User: The target is a PemK/MazF family toxin from a Pedobacter type II toxin-antitoxin system: MPAYKRGDVLLVYFPFSDDPNQSKLRPAVLLEDSIDDHIVVKCTKTDVSKYGPCIKVNKGSSEYEDMGLWEPTYISITETAELKKHDIHSYLGECPESLIDKIDELCEKHKKGN

The starting antibody Fv, with heavy (HC) and light (LC) chains each numbered sequentially, is: VH: EVQLVESGGGLIQPGGSLRLSCAASGLIFLKPPMSWVRQAPGKGLEWVSVIDGFDETYYADSVKGRFTISRDNSKNTLYLQMNSLRAEDTAVYYCARQVFPGLSWGQGTLVTVSS VL: DIQMTQSPSSLSASVGDRVTITCQASQDIGDFLNWYQQKPGKAPKLLIYDIDELATGVPSRFSGSGSGTDFTFTISSLQPEDIATYYCQQFKDIRTTFGQGTRLEIK

Predicted starting complex, target first:
């Protein structure tokens, strides 16, 4: 089976934080993968900048069209999940390297602020 | 912006064959799931087939064994090979690409199966 | 396959009326339910995703609600440009399926 890679944008059954037995279908950026475990960050339509570090993804630029996102989207750095293969609905696209670098930068900054 | 353009529709007799094409333009790769959805005249939307990012294919029961979905990523083109066509296959055939939050649609191509 | 049963199949209403369309899934589909509008000769257009999220540029008179297997689409005050056929779509997996459609006409 083909493997996913870091920077893939996936449509996933993202678990609710207050009820992990329920999930919502969301885009997510793959940060770490192994054969059975995939660590992702959630993408959401809601401007969550008041609640934690995030990156806004503006639809329509050629850089972001490869991500498969057709609605304005925020990458929420603190909303992560560890997913199994069966939690992945489908492949949407690829995150550009510059955006992966921004995610890494925000993750490092967030850890230091704690 | 990615645009999807279907072609290859036309008039064919029952039992005949057609191959539909869907060309994608813009800066994309045809790796997300790609679908064919059809609509008979005056009727609703009916899912026909999907090919996923790992080239696994799935078909509606009404077309299994007669239709084959495929894609050529070097040409950014999705195909639907339709064999053993029947009158009930008469429809506008839409190509669709998986995006979030739904499907991105082409404008459709008409297939008419009639003697 | 997940079957989607949409009701009514056609509906006639006056400008300003509240319009309600229902959709029932053959099994629990969670939040994975979209609504499309289709005008004659055009491809479907996404109006609502994830049950109740308005797509960008869609007027606020459109709304959705429901959960699990029972879903509702509402136009709060019907406008002439809303003449179309409306479809629900389940999106639980990539083998997506649609309701039969509801043709909406102005009296």
């Amino acid at each position: 089976m083909p493997a996913y890679k870091r920077g893939d944008v996936l449509l996933v059954y993202f678990p609710f934080s207050d009820d992990p037995n329920q999930s919502k279908l969301r885009p997510a950026v793959l940060l770490e993968d192994s054969i059975d475990d995939h660590i992702v960050v959630k993408c959401t339509k809601t401007d969550v900048s008041k609640y934690g570090p995030c990156i806004k993804v503006n639809k329509g630029s050629s850089e972001y069209e490869d991500m498969g996102l057709w609605e304005p989207t925020y990458i929420s750095i603190t909303e992560t999940a560890e997913l199994k293969k069966h939690d992945i609905h489908s492949y949407l696209g690829e995150c550009p390297e510059s955006l992966i670098d921004k995610i890494d930068e925000l993750c490092e900054k967030h850890k230091k602020g704690n | 912006e990615v645009q999807l353009v279907e072609s290859g529709g036309g008039l064919i007799q029952p039992g005949g064959s057609l191959r539909l094409s869907c060309a994608a333009s813009g800066l994309i790769f045809l790796k997300p799931p790609m679908s064919w959805v059809r609509q008979a005249p005056g009727k609703g939307l009916e899912w026909v087939s999907v090919i996923d990012g790992f080239d696994e294919t799935y078909y509606a029961d009404s077309v299994k064994g007669r239709f084959t979905i495929s894609r050529d990523n070097s040409k950014n083109t999705l195909y639907l090979q339709m064999n053993s066509l029947r009158a009930e296959d008469t429809a506008v055939y839409y190509c669709a690409r998986q995006v979030f939050p739904g499907l991105s649609w082409g404008q459709g191509t008409l297939v008419t199966v009639s003697s | 396959d997940i079957q989607m049963t949409q009701s009514p199949s056609s509906l006639s209403a006056s400008v300003g009326d509240r319009v309600t369309i229902t959709c029932q899934a053959s099994q629990d589909i969670g939040d994975f339910l979209n609504w499309y509008q289709q005008k004659p000769g055009k491809a479907p257009k996404l109006l609502i995703y994830d049950i109740d999220e308005l797509a960008t540029g869609v007027p606020s008179r459109f709304s959705g609600s429901g959960s699990g297997t029972d879903f509702t689409f509402t136009i709060s005050s019907l406008q002439p440009e809303d003449i179309a056929t409306y479809y629900c779509q389940q999106f639980k997996d990539i083998r997506t399926t649609f309701g039969q459609g509801t043709r909406l006409e102005i009296k």

All structures and effects on binding here are inferred by computation, not observed.

What does HC D52->N do? This CDR-H2 aspartate has no steady contact with the target.

Advisor: Predicted affinity is higher, and the variant becomes the baseline. N52 makes no steady contact either, so the contacts leave the gain unexplained. Removing a negative charge near the interface may help.

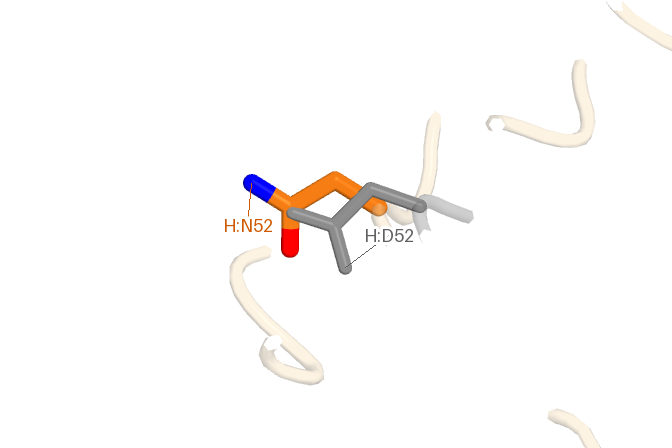
HC D52->N, with no target residue near enough to draw; close-ups show old side chains in gray, new ones in orange and target residues in blue. The close-ups each come from a single predicted structure, whose polar contacts are dashed; the discussion ignores those that don't recur across predictions.

User: What about LC A55->V in CDR-L2, where the alanine only grazes target E71?

Advisor: The modelled interface is about as good as before, so A55 stays. Valine also just brushes E71. HC P101 gains contact with target W70, while HC E1 loses a backbone hydrogen bond to target E65. The extra methyl groups seem to find little to hold.

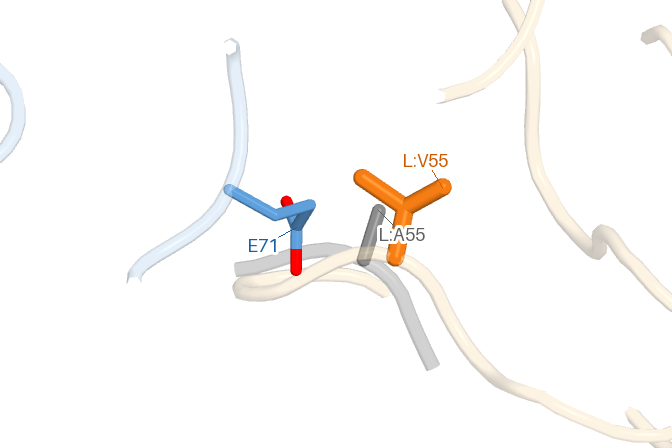
LC A55->V beside target E71.

User: HC F100, in CDR-H3, rests against target L11 and P27 and forms backbone-to-backbone hydrogen bonds with G68 and W70. How does F100->L fare?

Advisor: It is a far poorer predicted binder and is dropped. Leucine touches target L11, W70 and L92, but the backbone bonds disappear and the pose shifts. Neighboring HC V99 and P101 lose their contacts with target W70 and E71, respectively. The broad aromatic ring probably seats the loop where its backbone can pair with the target, which hydrophobicity alone does not ensure.

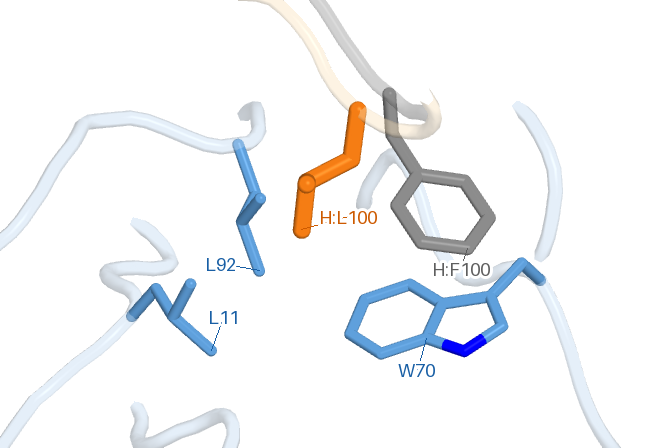
HC F100->L with target L11, W70 and L92, the old binder overlaid on the new pose.

User: Suppose HC K31->R, LC F32->N and LC D93->A come together. In CDR-H1, K31 lies against target Y91. In CDR-L1, F32 covers target Y13, K24 and L25, and in CDR-L3, D93 skims target Y13 and H89.

Advisor: Predicted affinity is essentially unchanged, and none is kept. R31 retains Y91 and forms a salt bridge with target D8, but comes near the positive target K5. N32 touches only L25, A93 grazes H89, and LC D50 loses its salt bridge to target R26. Gains and losses may cancel, though the individual effects cannot be separated.

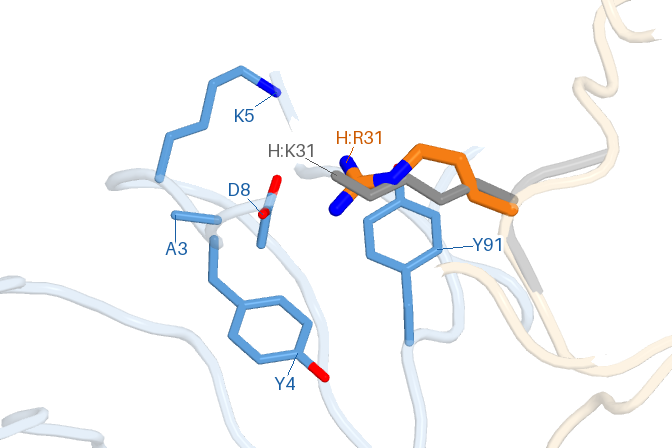
HC K31->R among target A3, Y4, K5, D8 and Y91.

User: And HC K31->V alone, replacing the lysine that leans on target Y91?

Advisor: That is computed to be strongly unfavorable, so K31 remains. No reliable pose emerges, leaving no new contacts to interpret. Since arginine is tolerated in the preceding combination, the position may need a long, positive side chain, or may accommodate valine's branching poorly.

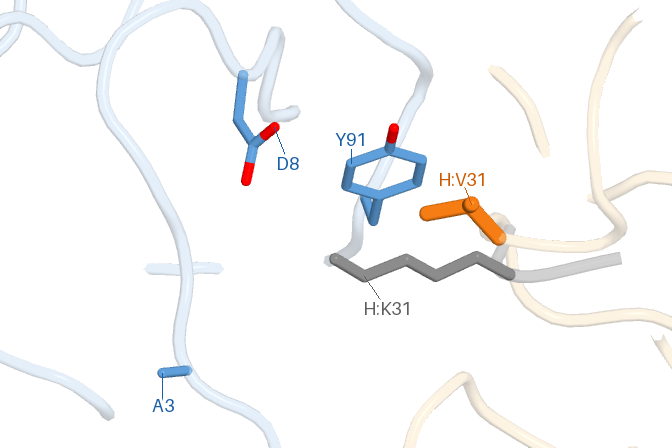
HC K31->V overlaid on the baseline pose, with target A3, D8 and Y91.

User: HC P33 in CDR-H1 sits against target S90. What happens with P33->T?

Advisor: The modelled interface improves, and T33 joins the baseline. Threonine keeps the S90 contact and makes two kinds of hydrogen bond to the backbone of target Y91, through its own backbone and its side chain. Proline has neither an amide hydrogen nor a hydroxyl, so this new pairing with a target strand is the likely benefit. Elsewhere, HC K31 bonds to the backbone of target A3, and HC F54 and E56 engage target K85, although HC F100 loses target L11.

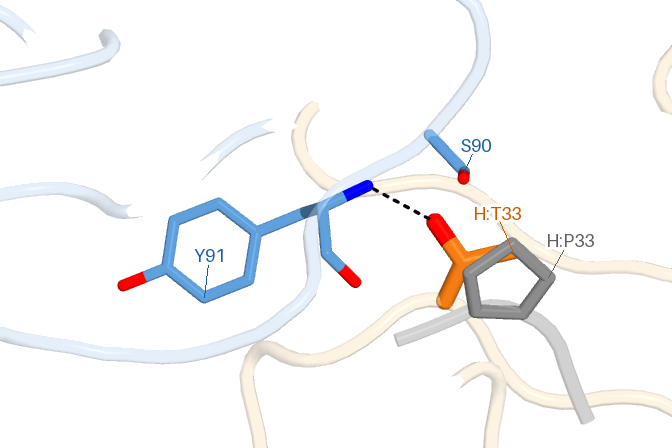
HC P33->T with target S90 and Y91.

User: Next door, HC P32 contacts target Y91. How does P32->Y compare?

Advisor: It scores far below the baseline in the predictions and is set aside. Tyrosine still touches Y91, but the pose moves, breaking the backbone pairing of HC T33 with Y91 and the bond from HC K31 to target A3. Proline's compact, rigid ring may hold CDR-H1 in the shape those bonds require.

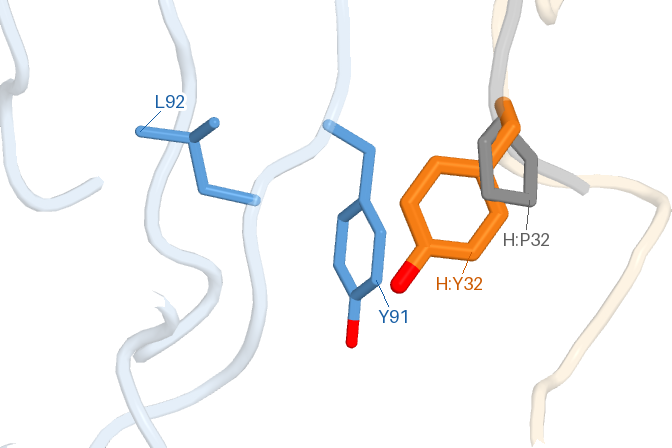
HC P32->Y with target Y91 and L92, the old binder overlaid on the new pose.

User: Consider HC E56->Y, HC V99->T and LC Y49->K together. E56 in CDR-H2 forms a salt bridge with target K85, V99 in CDR-H3 nestles against target G68 and W70, and framework Y49 lies on target E71.

Advisor: Predicted affinity is much lower, and all three are discarded. Y56 trades the salt bridge for contact with target M1. T99 touches and hydrogen-bonds to W70 but loses G68. K49 pairs with E71 yet approaches the like-charged target K45, and LC T56 loses its backbone bond to E71. The new polar contacts apparently fail to repay the losses, but no single substitution can be blamed.

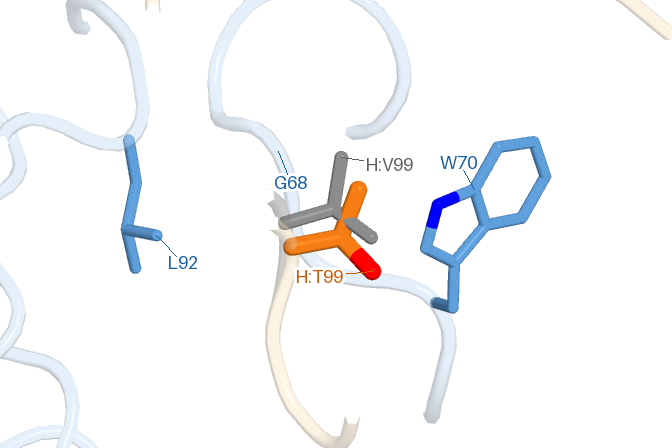
HC V99->T with target G68, W70 and L92.

User: What if HC P32, the proline against target Y91, is changed by P32->D?

Advisor: The modelled interface deteriorates sharply, so proline stays. Aspartate scarcely reaches Y91, the pose shifts, and the same bonds from HC T33 and K31 are lost. With a large aromatic and a small acid both disruptive, the likely common cause is losing proline's constraint on the loop.

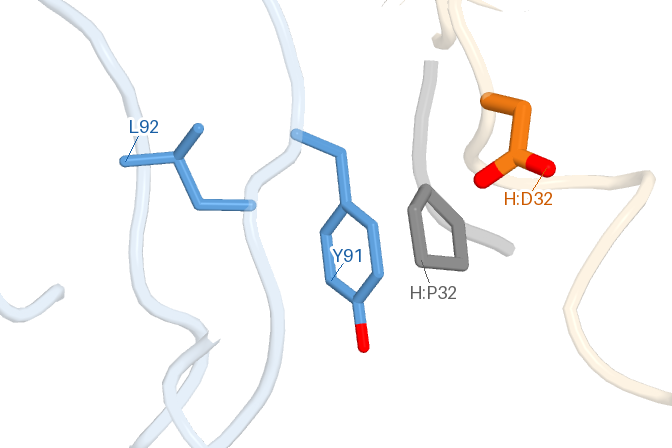
HC P32->D with target Y91 and L92.

User: How about combining HC F54->D, LC F32->N and LC F91->V? F54 in CDR-H2 touches target P2, A3, Y4 and K85, and F32 covers target Y13, K24 and L25. F91 in CDR-L3 contacts target L25 and has a backbone hydrogen bond to H89.

Advisor: This variant is a better predicted binder, and all three enter the baseline. D54 forms a salt bridge with K85, while HC E56 loses its own and HC K31 loses one to target D8. N32 keeps only L25, and V91 keeps only the H89 bond. HC N52 now bonds to the H89 backbone, HC F100 regains target L11, and HC P101 reaches target W70. Shedding three bulky rings may let the loops settle more snugly, but the credit belongs to the set.

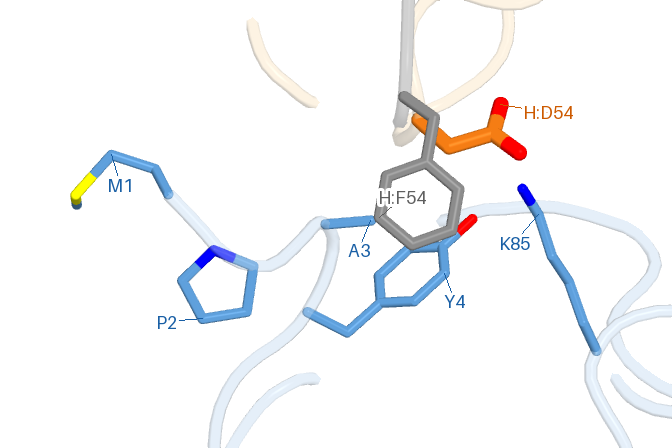
HC F54->D with target M1, P2, A3, Y4 and K85.

User: LC K92 in CDR-L3 makes a backbone hydrogen bond to target Y13. What does the charge reversal K92->D do?

Advisor: It is computed to be roughly neutral and is not adopted. D92 makes the same bond, which probably explains the tolerance, since a backbone contact depends little on side-chain charge.

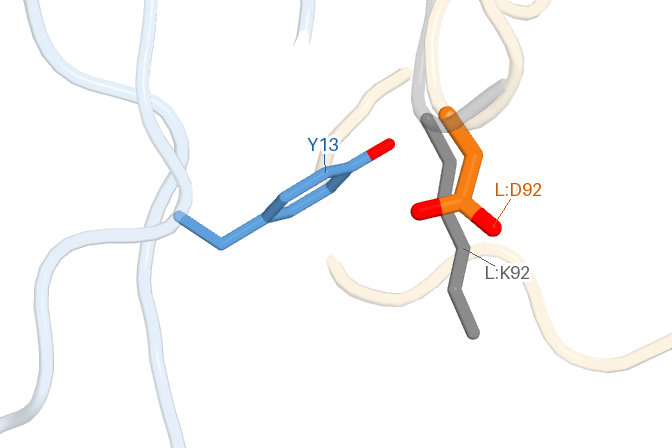
LC K92->D beside target Y13.

User: Take HC N52->G, D54->Y and F100->L together. N52 bonds to the backbone of target H89, and D54 pairs with target K85. F100 touches target L11, P27 and L92, with backbone bonds to G68 and W70.

Advisor: The combination is computed to be highly unfavorable, and the baseline stands. G52 has no steady contact. Y54 gives up the salt bridge, instead touching target P2, A3, Y4 and Y91 and hydrogen-bonding to D8. L100 contacts L11, P27 and W70 but again lacks the backbone bonds. Its large predicted cost alone makes F100->L a likely contributor, though the other two may add to the loss.

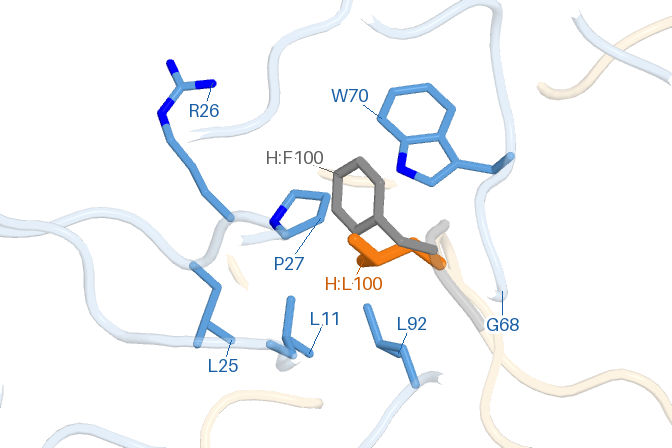
HC F100->L with target L11, L25, R26, P27, G68, W70 and L92.

User: HC I28 in CDR-H1 rests on target D66. What comes of I28->T?

Advisor: Predicted affinity hardly moves, so I28 is retained. Threonine has no steady contact, HC K31 regains target D8, and LC D50 switches its salt bridge from target R26 to K24. A hydrophobic side chain against an aspartate probably contributes little.

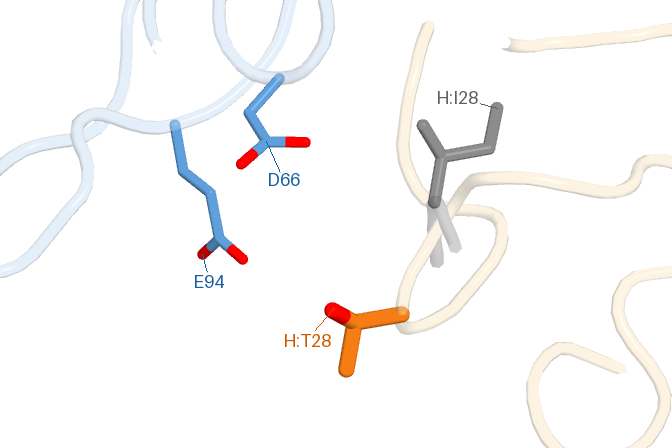
HC I28->T with target D66 and E94.

User: And HC L27->H, where the CDR-H1 leucine only brushes target D66?

Advisor: The variant is computed to score level with the baseline and is not carried forward. Histidine is just as marginal against D66, apparently too peripheral to matter, although HC K31 again pairs with target D8.

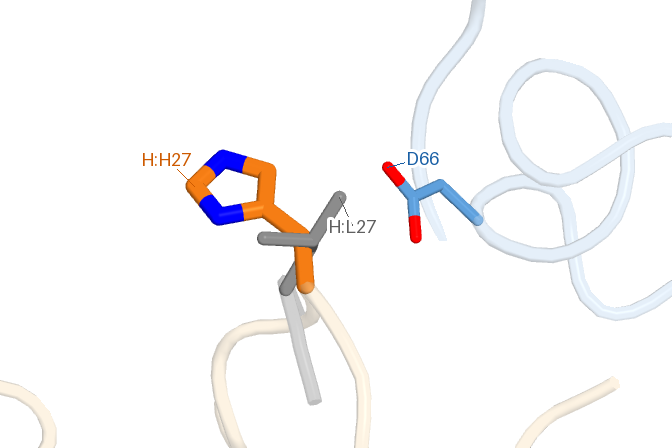
HC L27->H beside target D66.

User: HC S104 in CDR-H3 lies against target W70. What does S104->A change?

Advisor: Predicted binding is much the same, and serine stays. Alanine preserves the W70 contact, suggesting that the hydroxyl is dispensable.

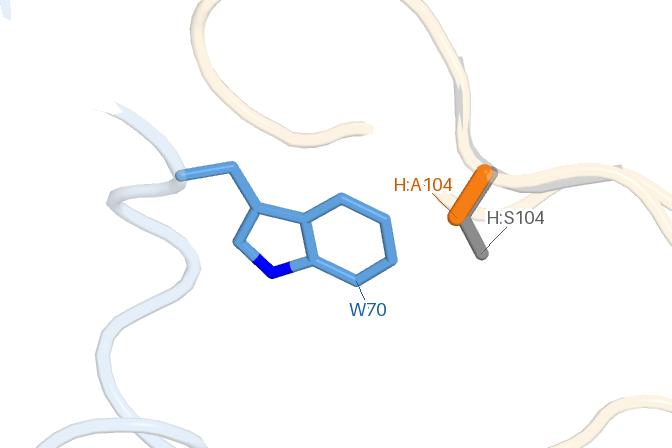
HC S104->A beside target W70.

User: Which design is best overall?

Advisor: The one carrying HC P33->T, D52->N and F54->D with LC F32->N and F91->V. It is a far better predicted binder than the start, with a confidently modelled interface: VH: EVQLVESGGGLIQPGGSLRLSCAASGLIFLKPTMSWVRQAPGKGLEWVSVINGDDETYYADSVKGRFTISRDNSKNTLYLQMNSLRAEDTAVYYCARQVFPGLSWGQGTLVTVSS VL: DIQMTQSPSSLSASVGDRVTITCQASQDIGDNLNWYQQKPGKAPKLLIYDIDELATGVPSRFSGSGSGTDFTFTISSLQPEDIATYYCQQVKDIRTTFGQGTRLEIK

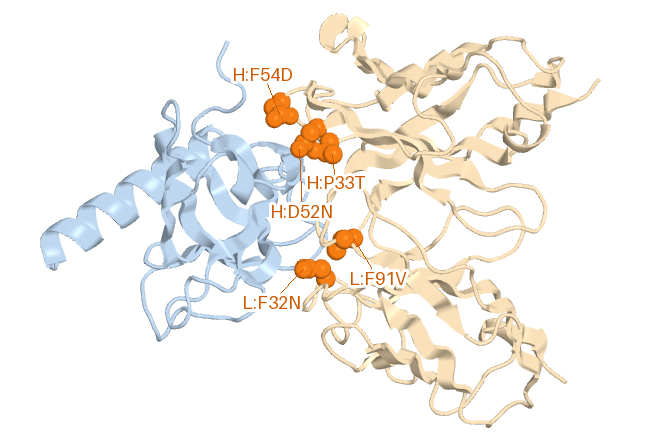
The final complex, with the target pale blue, the binder pale orange and side chains that differ from the start as orange spheres.

User: What does this target want from a binder?

Advisor: The predictions favor hydrogen bonds to the target's backbone, held in place by well-shaped loops. The strand from target H89 to L92 is central. HC T33 pairs with Y91, HC R97 bonds to L92, and HC N52, LC V91 and LC I94 bond to H89. Threonine suits HC 33, supported by proline at HC 32 and a long, positive residue at HC 31.

The other anchor is the aromatic HC F100, which fits against target L11, P27 and L92 while its backbone pairs with G68 and W70. Around these anchors, acidic residues meet the target's positive charges: HC D54 with K85, LC D31 with K24, LC D50 with R26 and LC E53 with K45. Smaller side chains at HC 54, LC 32 and LC 91 are favored as a set.

The substitutions tried at HC 27, 28 and 104 and LC 55 and 92 make little predicted difference. The predictions argue against valine at HC 31, tyrosine or aspartate at HC 32, leucine at HC 100, and the combination of HC Y56, HC T99 and LC K49. Added side-chain contacts do not appear to compensate for broken backbone pairing.